# Minibinder variants against an Acidobacteriota metallopeptidase family protein

Target sequence: MTRASRIPPREFESLVEEALAAVPERFRRYLENVVVVVEEEPSDEDFGETDTPDDHELFGIFRGAPYFDRQRFISDLPGQIAVFRGPILRSCETRGEAVREIRDTVVHELGHVLGLDDEEMPY

Starting binder: NSPYSPSEQVLILHALMVERMTEAIEIVLSLSSFEDQLKAYNKLKASSIEAIEKKGEEKGISPLITKQMVEILEKDFDKFLKYLEEQNQ

Backbone model:
């Protein structure tokens, strides 16, 4: 069993792939033009973009893409959900916990983008 | 160890996706029969996916990002195929 604290960045990307496969079906359509990216730590700007309390870690953030008028069949530049490897691995003891936390983080960020209240958030 | 940020990696692949998809649409729509259009469509879809994957490797782009960008490209091609099928009715 690999402890979460020893998961290197390339392996963490594999955990993101596992988490994306576990996103509930009702949310999958909202990822169609969204790319999940891995960053090590949130910046001060990332904290400023959210209402995250100072005593909490920030696990992820949605970043919208500028709109550009494109041809009928060509997707615009995708929005991004950044997941923060450092905070997530610090909160988790096992690989399985990390996969679940990544999944919950992605769904949570989608919920905010969709206008869900905190009580409506599935995670 | 990419010299590009995650956002730059997405931009690099997206630019190539737009270029490849634009070219594929032009070529396919220039053909007069649905049979020829479908043949060109399949070939250009496969080669475009291959081009994105090769660019990702060349630029040291995250495999996670490359895989997701390919999925978006596949959906763009699927939309185009639906259009071709509708025009053939």

All structures here, and all verdicts on whether an edit strengthens, weakens or preserves binding, are computed rather than measured.

## The target's strand and Pro78

The first variant is Ile65Val/Ile72Leu. In the binder's third helix, Ile65 rests on target Val37 and Ile72 on target Pro78. The pair is predicted to hurt binding, so the starting design remains the baseline. Val65 hardly reaches its partner, and although Leu72 adds target Ser75, binder Met69 loses Pro78. A looser hydrophobic fit may be responsible.

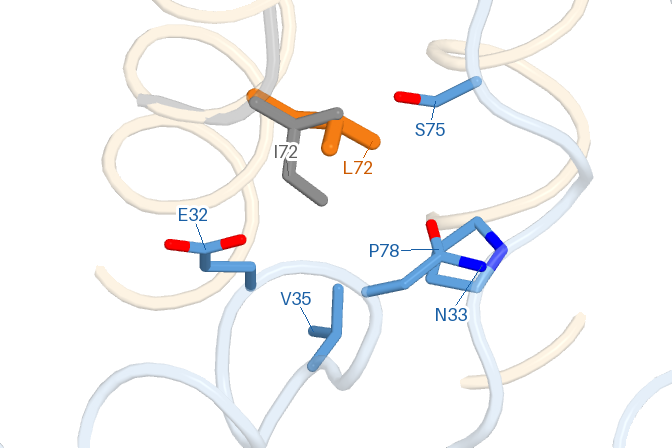
Ile72Leu near target Val35, Ser75 and Pro78, with the old side chain gray, the new one orange and target residues blue. These views use one predicted model apiece and draw its polar contacts as dashes; the description keeps to bonds found in a majority of the models.

In Val10Ile/Gln68Asn, first-helix Val10 starts against target Pro78, while Gln68 touches target Val35 and hydrogen-bonds to the backbone of Val36. This form performs far worse than the baseline in the prediction and is dropped. It cannot be placed reliably on the target, leaving no contacts to interpret, though asparagine may be too short for the backbone bond.

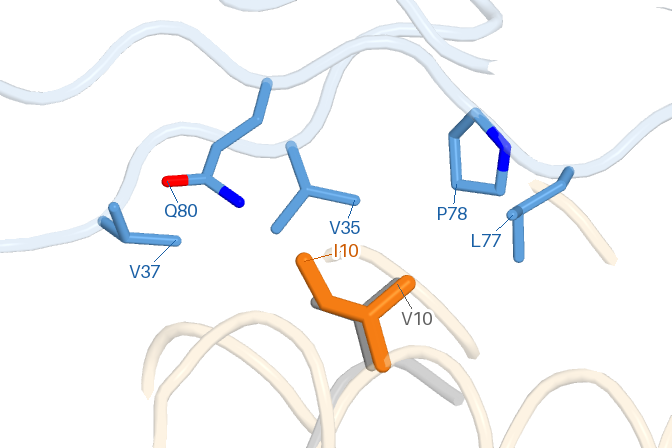
Val10Ile near target Val35, Pro78 and Gln80.

Val10Ile/Lys79Glu repeats one edit and replaces a lysine that grazes target Phe73 and Ser75. The computed call is favorable, and this becomes the baseline. Ile10 spans target Val35 and Pro78, plausibly burying more nonpolar surface, while Glu79 only brushes Phe73. The result points to Gln68Asn as the earlier problem.

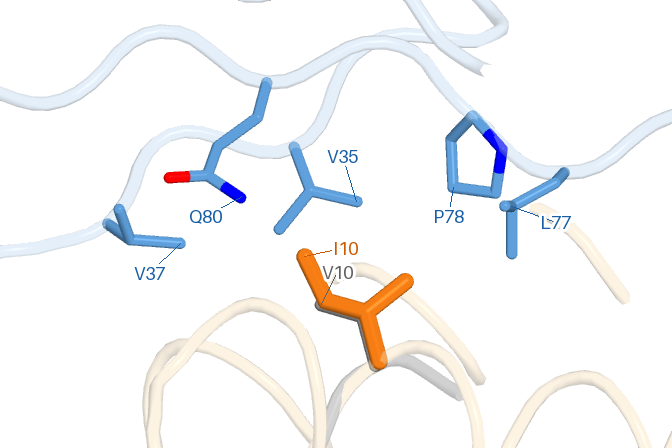
Val10Ile beside target Val35, Leu77 and Pro78.

## The rim around target Arg72, Glu32 and Leu77

Leu29Glu/Lys75Arg changes a leucine with no lasting target contact and a lysine lying against target Glu32. With both present, the binder's hold is expected to tighten greatly, and both are kept. Glu29 forms a salt bridge with target Arg72, and Arg75 adds a hydrogen bond to the Glu32 backbone. Either polar link could contribute, but their effects are not separated.

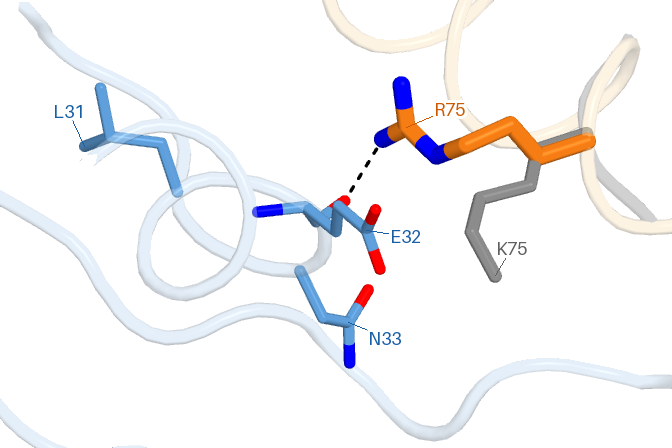
Lys75Arg beside target Leu31, Glu32 and Asn33.

In Leu11Glu/Ser47Ala/Glu53Arg, Leu11 touches target Leu77, while the other two sit in the second helix, off the interface. The modelled complex seems more tightly bound and becomes the baseline. Glu11 still meets Leu77. Elsewhere, binder Asp76 gains a salt bridge to target Arg70, binder Glu79 also reaches Arg70, and binder Ile25 reaches target Arg72. The edited residues' own contacts do not explain the gain.

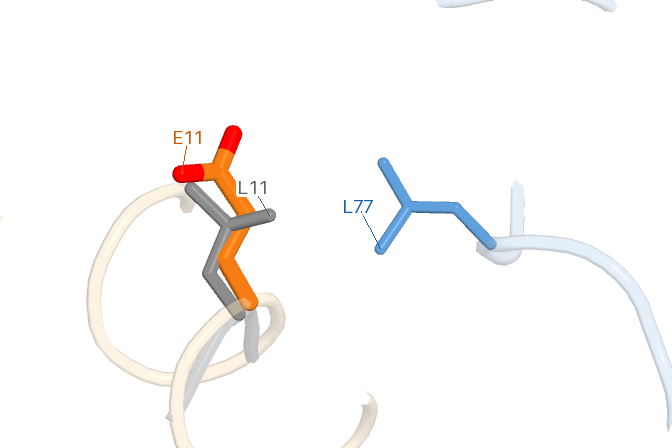
Leu11Glu beside target Leu77.

## The target's helix, strand and long loop

Val18Ala/Leu64Ile alters a valine touching target Ile74 and a leucine touching target Glu13 and Val16. Compared with the baseline, it shows a loss of predicted affinity and is set aside. Ile64 adds target Glu17, but Ala18 scarcely reaches Ile74, which binder Ile25 also loses. Poorer cover for that hydrophobic loop residue is a likely cost.

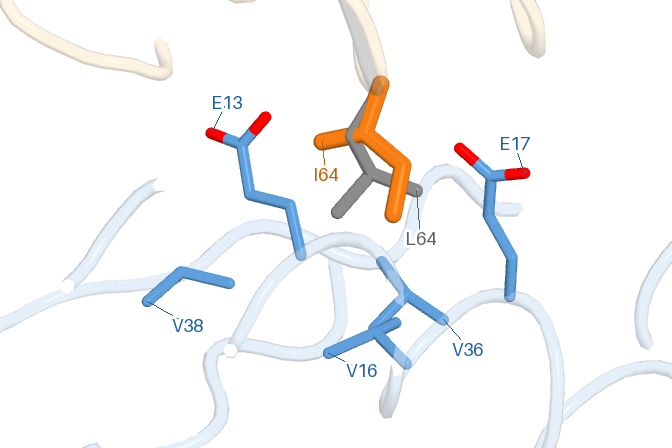
Leu64Ile near target Glu13, Val16 and Glu17.

Ile10Val/Arg75Ala/Tyr83Phe trims Ile10 (on target Val35, Pro78 and Gln80), Arg75 (bonded to target Glu32) and Tyr83 (on target Phe73). The edits seem not to matter for predicted binding, and the baseline stands. Val10 loses Val35, Ala75 loses Glu32, and Phe83 keeps Phe73. The lost contacts may be dispensable, or offset as binder His14 gains target Pro78 and a bond to the target's Asp76 backbone.

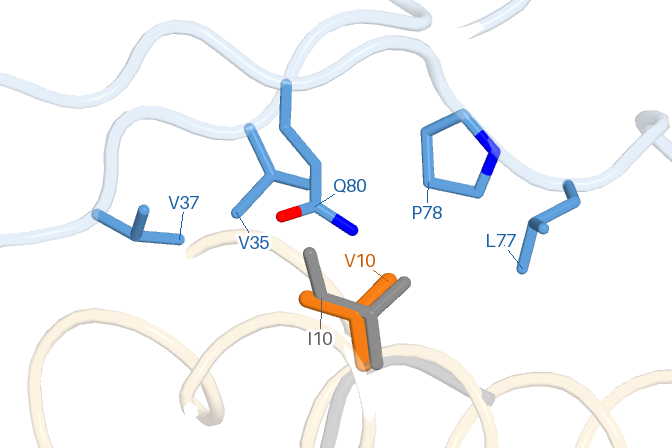
Ile10Val near target Val35, Pro78 and Gln80.

His14Asn/Gln68Phe replaces two residues that hydrogen-bond to the target's backbone, His14 at Ser75 and Leu77, and Gln68 at Val36. This form is computed to perform far worse than the baseline and is discarded. Asn14 merely touches target Leu77, and Phe68 lies against target Leu20, Val35 and Val36. The backbone bonds are gone, and extra hydrophobic contact apparently cannot replace them.

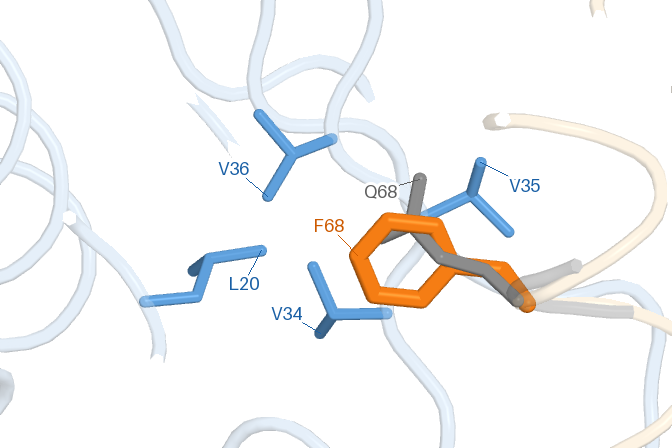
Gln68Phe near target Leu20, Val35 and Val36.

## Target Gln80, Pro78 and the Arg72 to Ile74 stretch

In Ser7Thr/Ile25Ser/Ile65Met, Ser7 starts hydrogen-bonded to target Gln80, Ile25 covers target Arg72, Phe73 and Ile74, and Ile65 covers target Val35 and Val37. The computed call is strongly unfavorable, leaving the baseline unchanged. Thr7 keeps its bond, but Ser25 loses steady contact and Met65 keeps only Val35. Thinning both hydrophobic patches together may explain the drop.

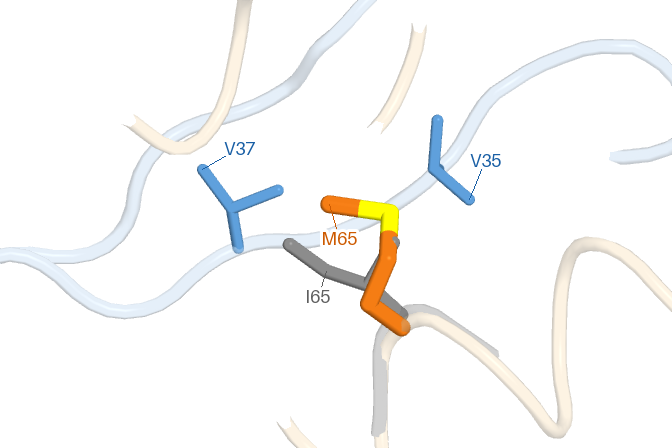
Ile65Met beside target Val35 and Val37.

Ser7Val/Ile72Asn removes the hydroxyl bonded to target Gln80 and the isoleucine resting on target Pro78. The binder's hold is predicted to loosen sharply, so neither edit is kept. Val7 cannot make the hydrogen bond, Asn72 only skims its target neighbors, and the binder's Asp76 and Glu79 lose target Arg70. Each edit probably puts the wrong polarity at its site.

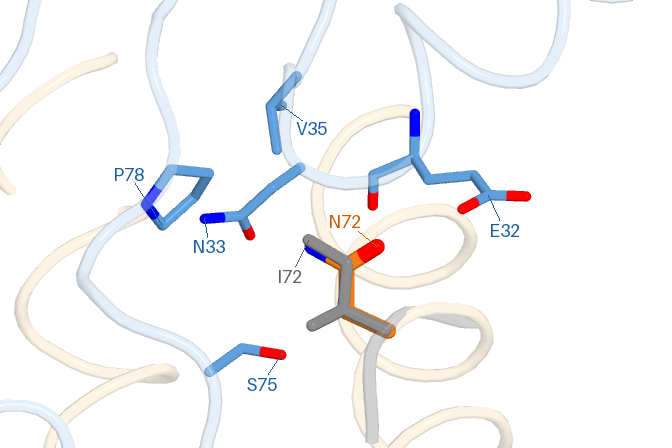
Ile72Asn near target Glu32, Asn33, Val35 and Pro78.

Ile25Gln/Ile72Phe changes the isoleucines on the target's Arg72 to Ile74 stretch and on its Pro78. The modelled complex seems much more loosely bound, and the baseline stays. Gln25 retains only target Phe73, while Phe72 spreads across target Glu32, Val34, Val35 and Pro78. Broader contact need not mean better fit, and the ring may be too bulky here.

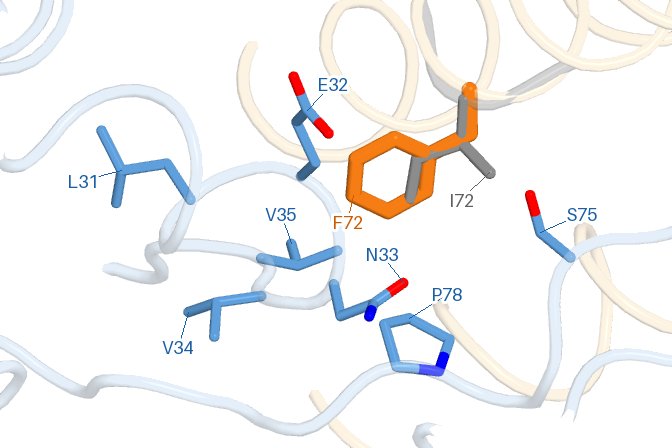
Ile72Phe near target Glu32, Val34, Val35 and Pro78.

Ile10Val/Val18Ile/Arg75His revisits Ile10 (on target Val35, Pro78 and Gln80), Val18 (on target Ile74) and Arg75 (bonded to target Glu32). Predicted affinity falls below the baseline's, and the variant is dropped. Val10 keeps only Pro78, Ile18 makes little contact with Ile74, and His75 disengages. Since Val10 and the loss of Arg75 were tolerated together earlier, suspicion falls on Ile18 or the histidine itself.

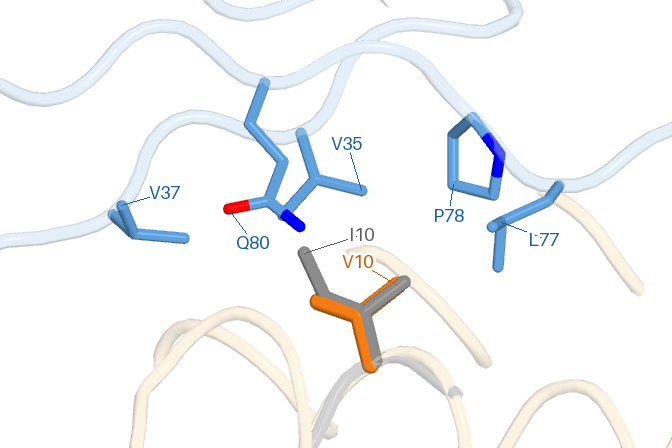
Ile10Val beside target Val35, Pro78 and Gln80.

## Target Val35 and Val37

Ile65Thr/Met69Glu puts polar groups in place of Ile65, on target Val35 and Val37, and Met69, on target Pro78. The pair seems to hurt binding in the model and is not adopted. Both new side chains make only glancing contact, probably because a hydroxyl and a carboxylate gain little from this nonpolar surface.

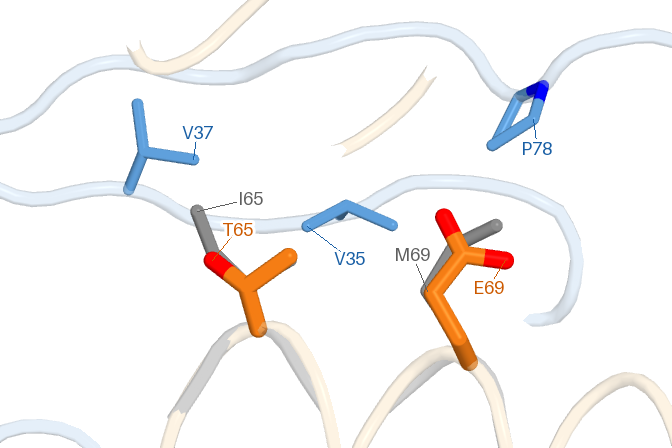
Ile65Thr/Met69Glu near target Val35, Val37 and Pro78.

Ile65Glu/Arg75Lys replaces the same isoleucine over the target's valines, along with the arginine bonded to target Glu32. This form is predicted to perform far worse than the baseline, which stays. Glu65 keeps only Val37, and Lys75 loses the backbone bond. Since alanine was tolerated at binder position 75, an unpaired charge against the valines is the likelier cause.

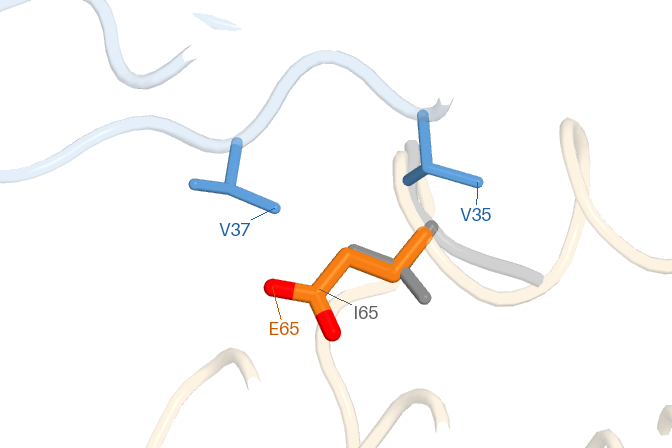
Ile65Glu beside target Val35 and Val37.

Ile65Tyr/Phe80Glu changes that isoleucine again, together with a phenylalanine lying on target Phe73. The computed call is neutral, so the baseline is retained. Tyr65 touches target Val37 and hydrogen-bonds to the target's Val38 backbone, Glu80 has no stable contact, and binder Ile10 shifts onto Val37. The new bond may offset the lost aromatic contact.

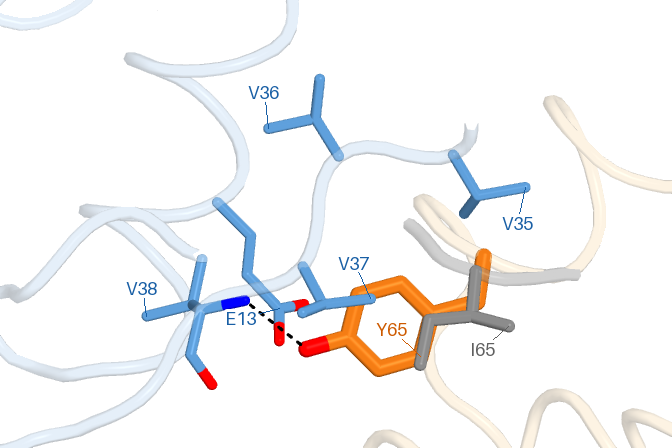
Ile65Tyr near target Val35, Val37 and Val38.

## Target Glu32 and the Arg70 to Pro78 loop

In Met69Ile/Glu74Lys/Arg75Asn, Met69 starts on target Pro78, Glu74 has no regular partner, and Arg75 bonds to target Glu32. The binder's grip is expected to hold, and the baseline is unchanged. Ile69 and Asn75 only brush the target, and Lys74 stays free. Binder His14 moves its backbone bonds to target Ile74 and Asp76, which may keep the loop anchored.

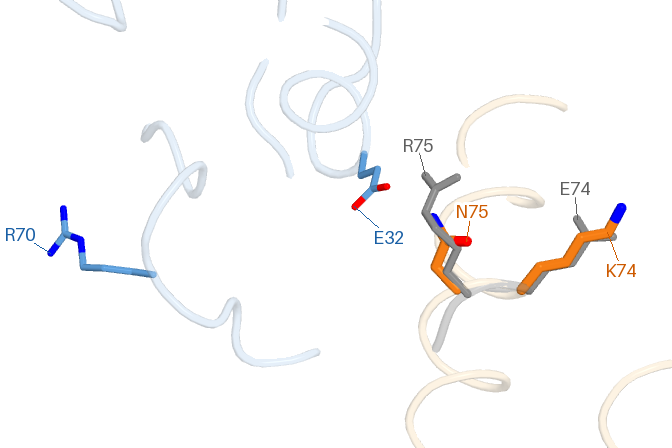
Arg75Asn/Glu74Lys near target Glu32 and Arg70.

Ile25Glu/Pro63Gly replaces the isoleucine on target Arg72, Phe73 and Ile74 and a proline touching target Arg10. The modelled complex seems about as tightly bound, and the baseline stays. Glu25 disengages, Gly63 grazes target Glu13, binder Glu29 loses its salt bridge, and binder His14 again switches backbone partners. These contacts do not explain the tolerance, which suggests that neither Ile25 nor the bridge is essential.

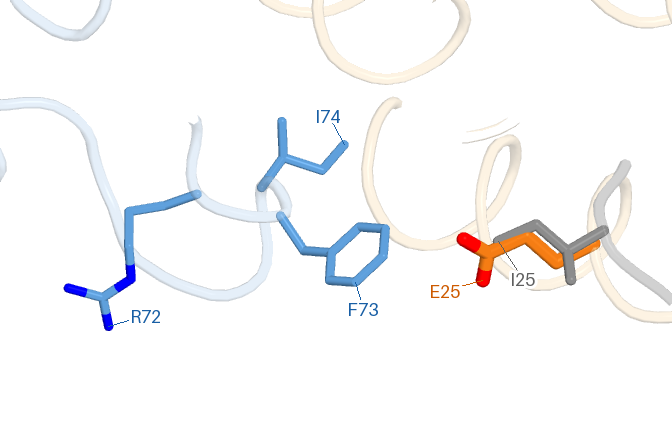
Ile25Glu near target Arg72, Phe73 and Ile74.

Ile10Thr/His14Thr/Thr22Ile alters Ile10 (on target Val35, Pro78 and Gln80), His14 (bonded to the target's loop backbone) and Thr22 (grazing target Ile74). It shows a loss of predicted affinity against the baseline and is not kept. Thr10 retains only Pro78, Thr14 touches target Leu77 without the hydrogen bonds, and Ile22 adds little. Threonine is probably too short to stand in for histidine.

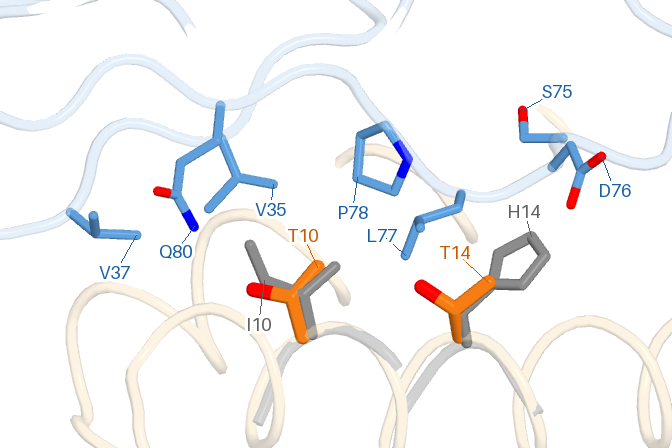
Ile10Thr/His14Thr near target Val35, Ser75, Leu77 and Pro78.

## The interface as a whole

The best design carries Val10Ile/Leu11Glu/Leu29Glu/Ser47Ala/Glu53Arg/Lys75Arg/Lys79Glu. It is predicted to bind far better than the start, with a confidently modelled interface.

Final binder: NSPYSPSEQIEILHALMVERMTEAIEIVESLSSFEDQLKAYNKLKAASIEAIRKKGEEKGISPLITKQMVEILERDFDEFLKYLEEQNQ

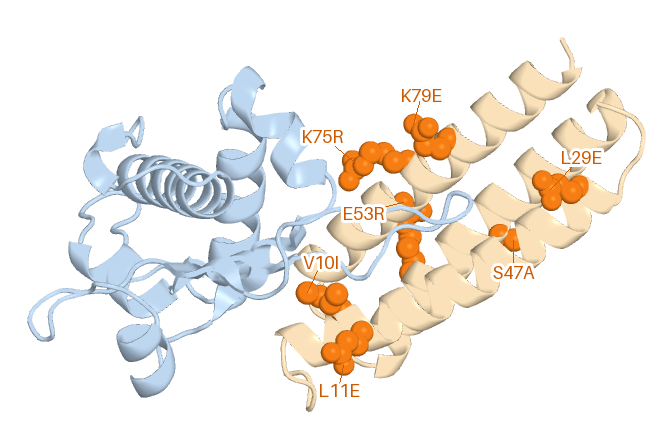
The whole final complex, with the target pale blue, the binder pale orange and side chains that differ from the start as orange spheres.

No edit was tried alone, so each preference is an inference. The predictions favor binder side chains that hydrogen-bond to the target's exposed backbone: His14 to the loop and Gln68 to Val36. Binder Asp76, never varied, also grips the loop, and binder Ser7 supplies a hydroxyl for target Gln80.

Over target Val35, Val37 and Pro78, they favor isoleucine at binder positions 10, 65 and 72, with valine at 10 and tyrosine at 65 each tolerated in one combination. Binder Val18 appears to suit target Ile74. At the rim, binder Glu29 and Glu79 face target arginines and binder Arg75 meets target Glu32, though positions 25 and 75 can accept quite different residues.

The predictions argue against removing the backbone bonds, placing threonine or glutamate at binder position 65, and exchanging binder Ile72 for a polar, bulkier or differently branched side chain.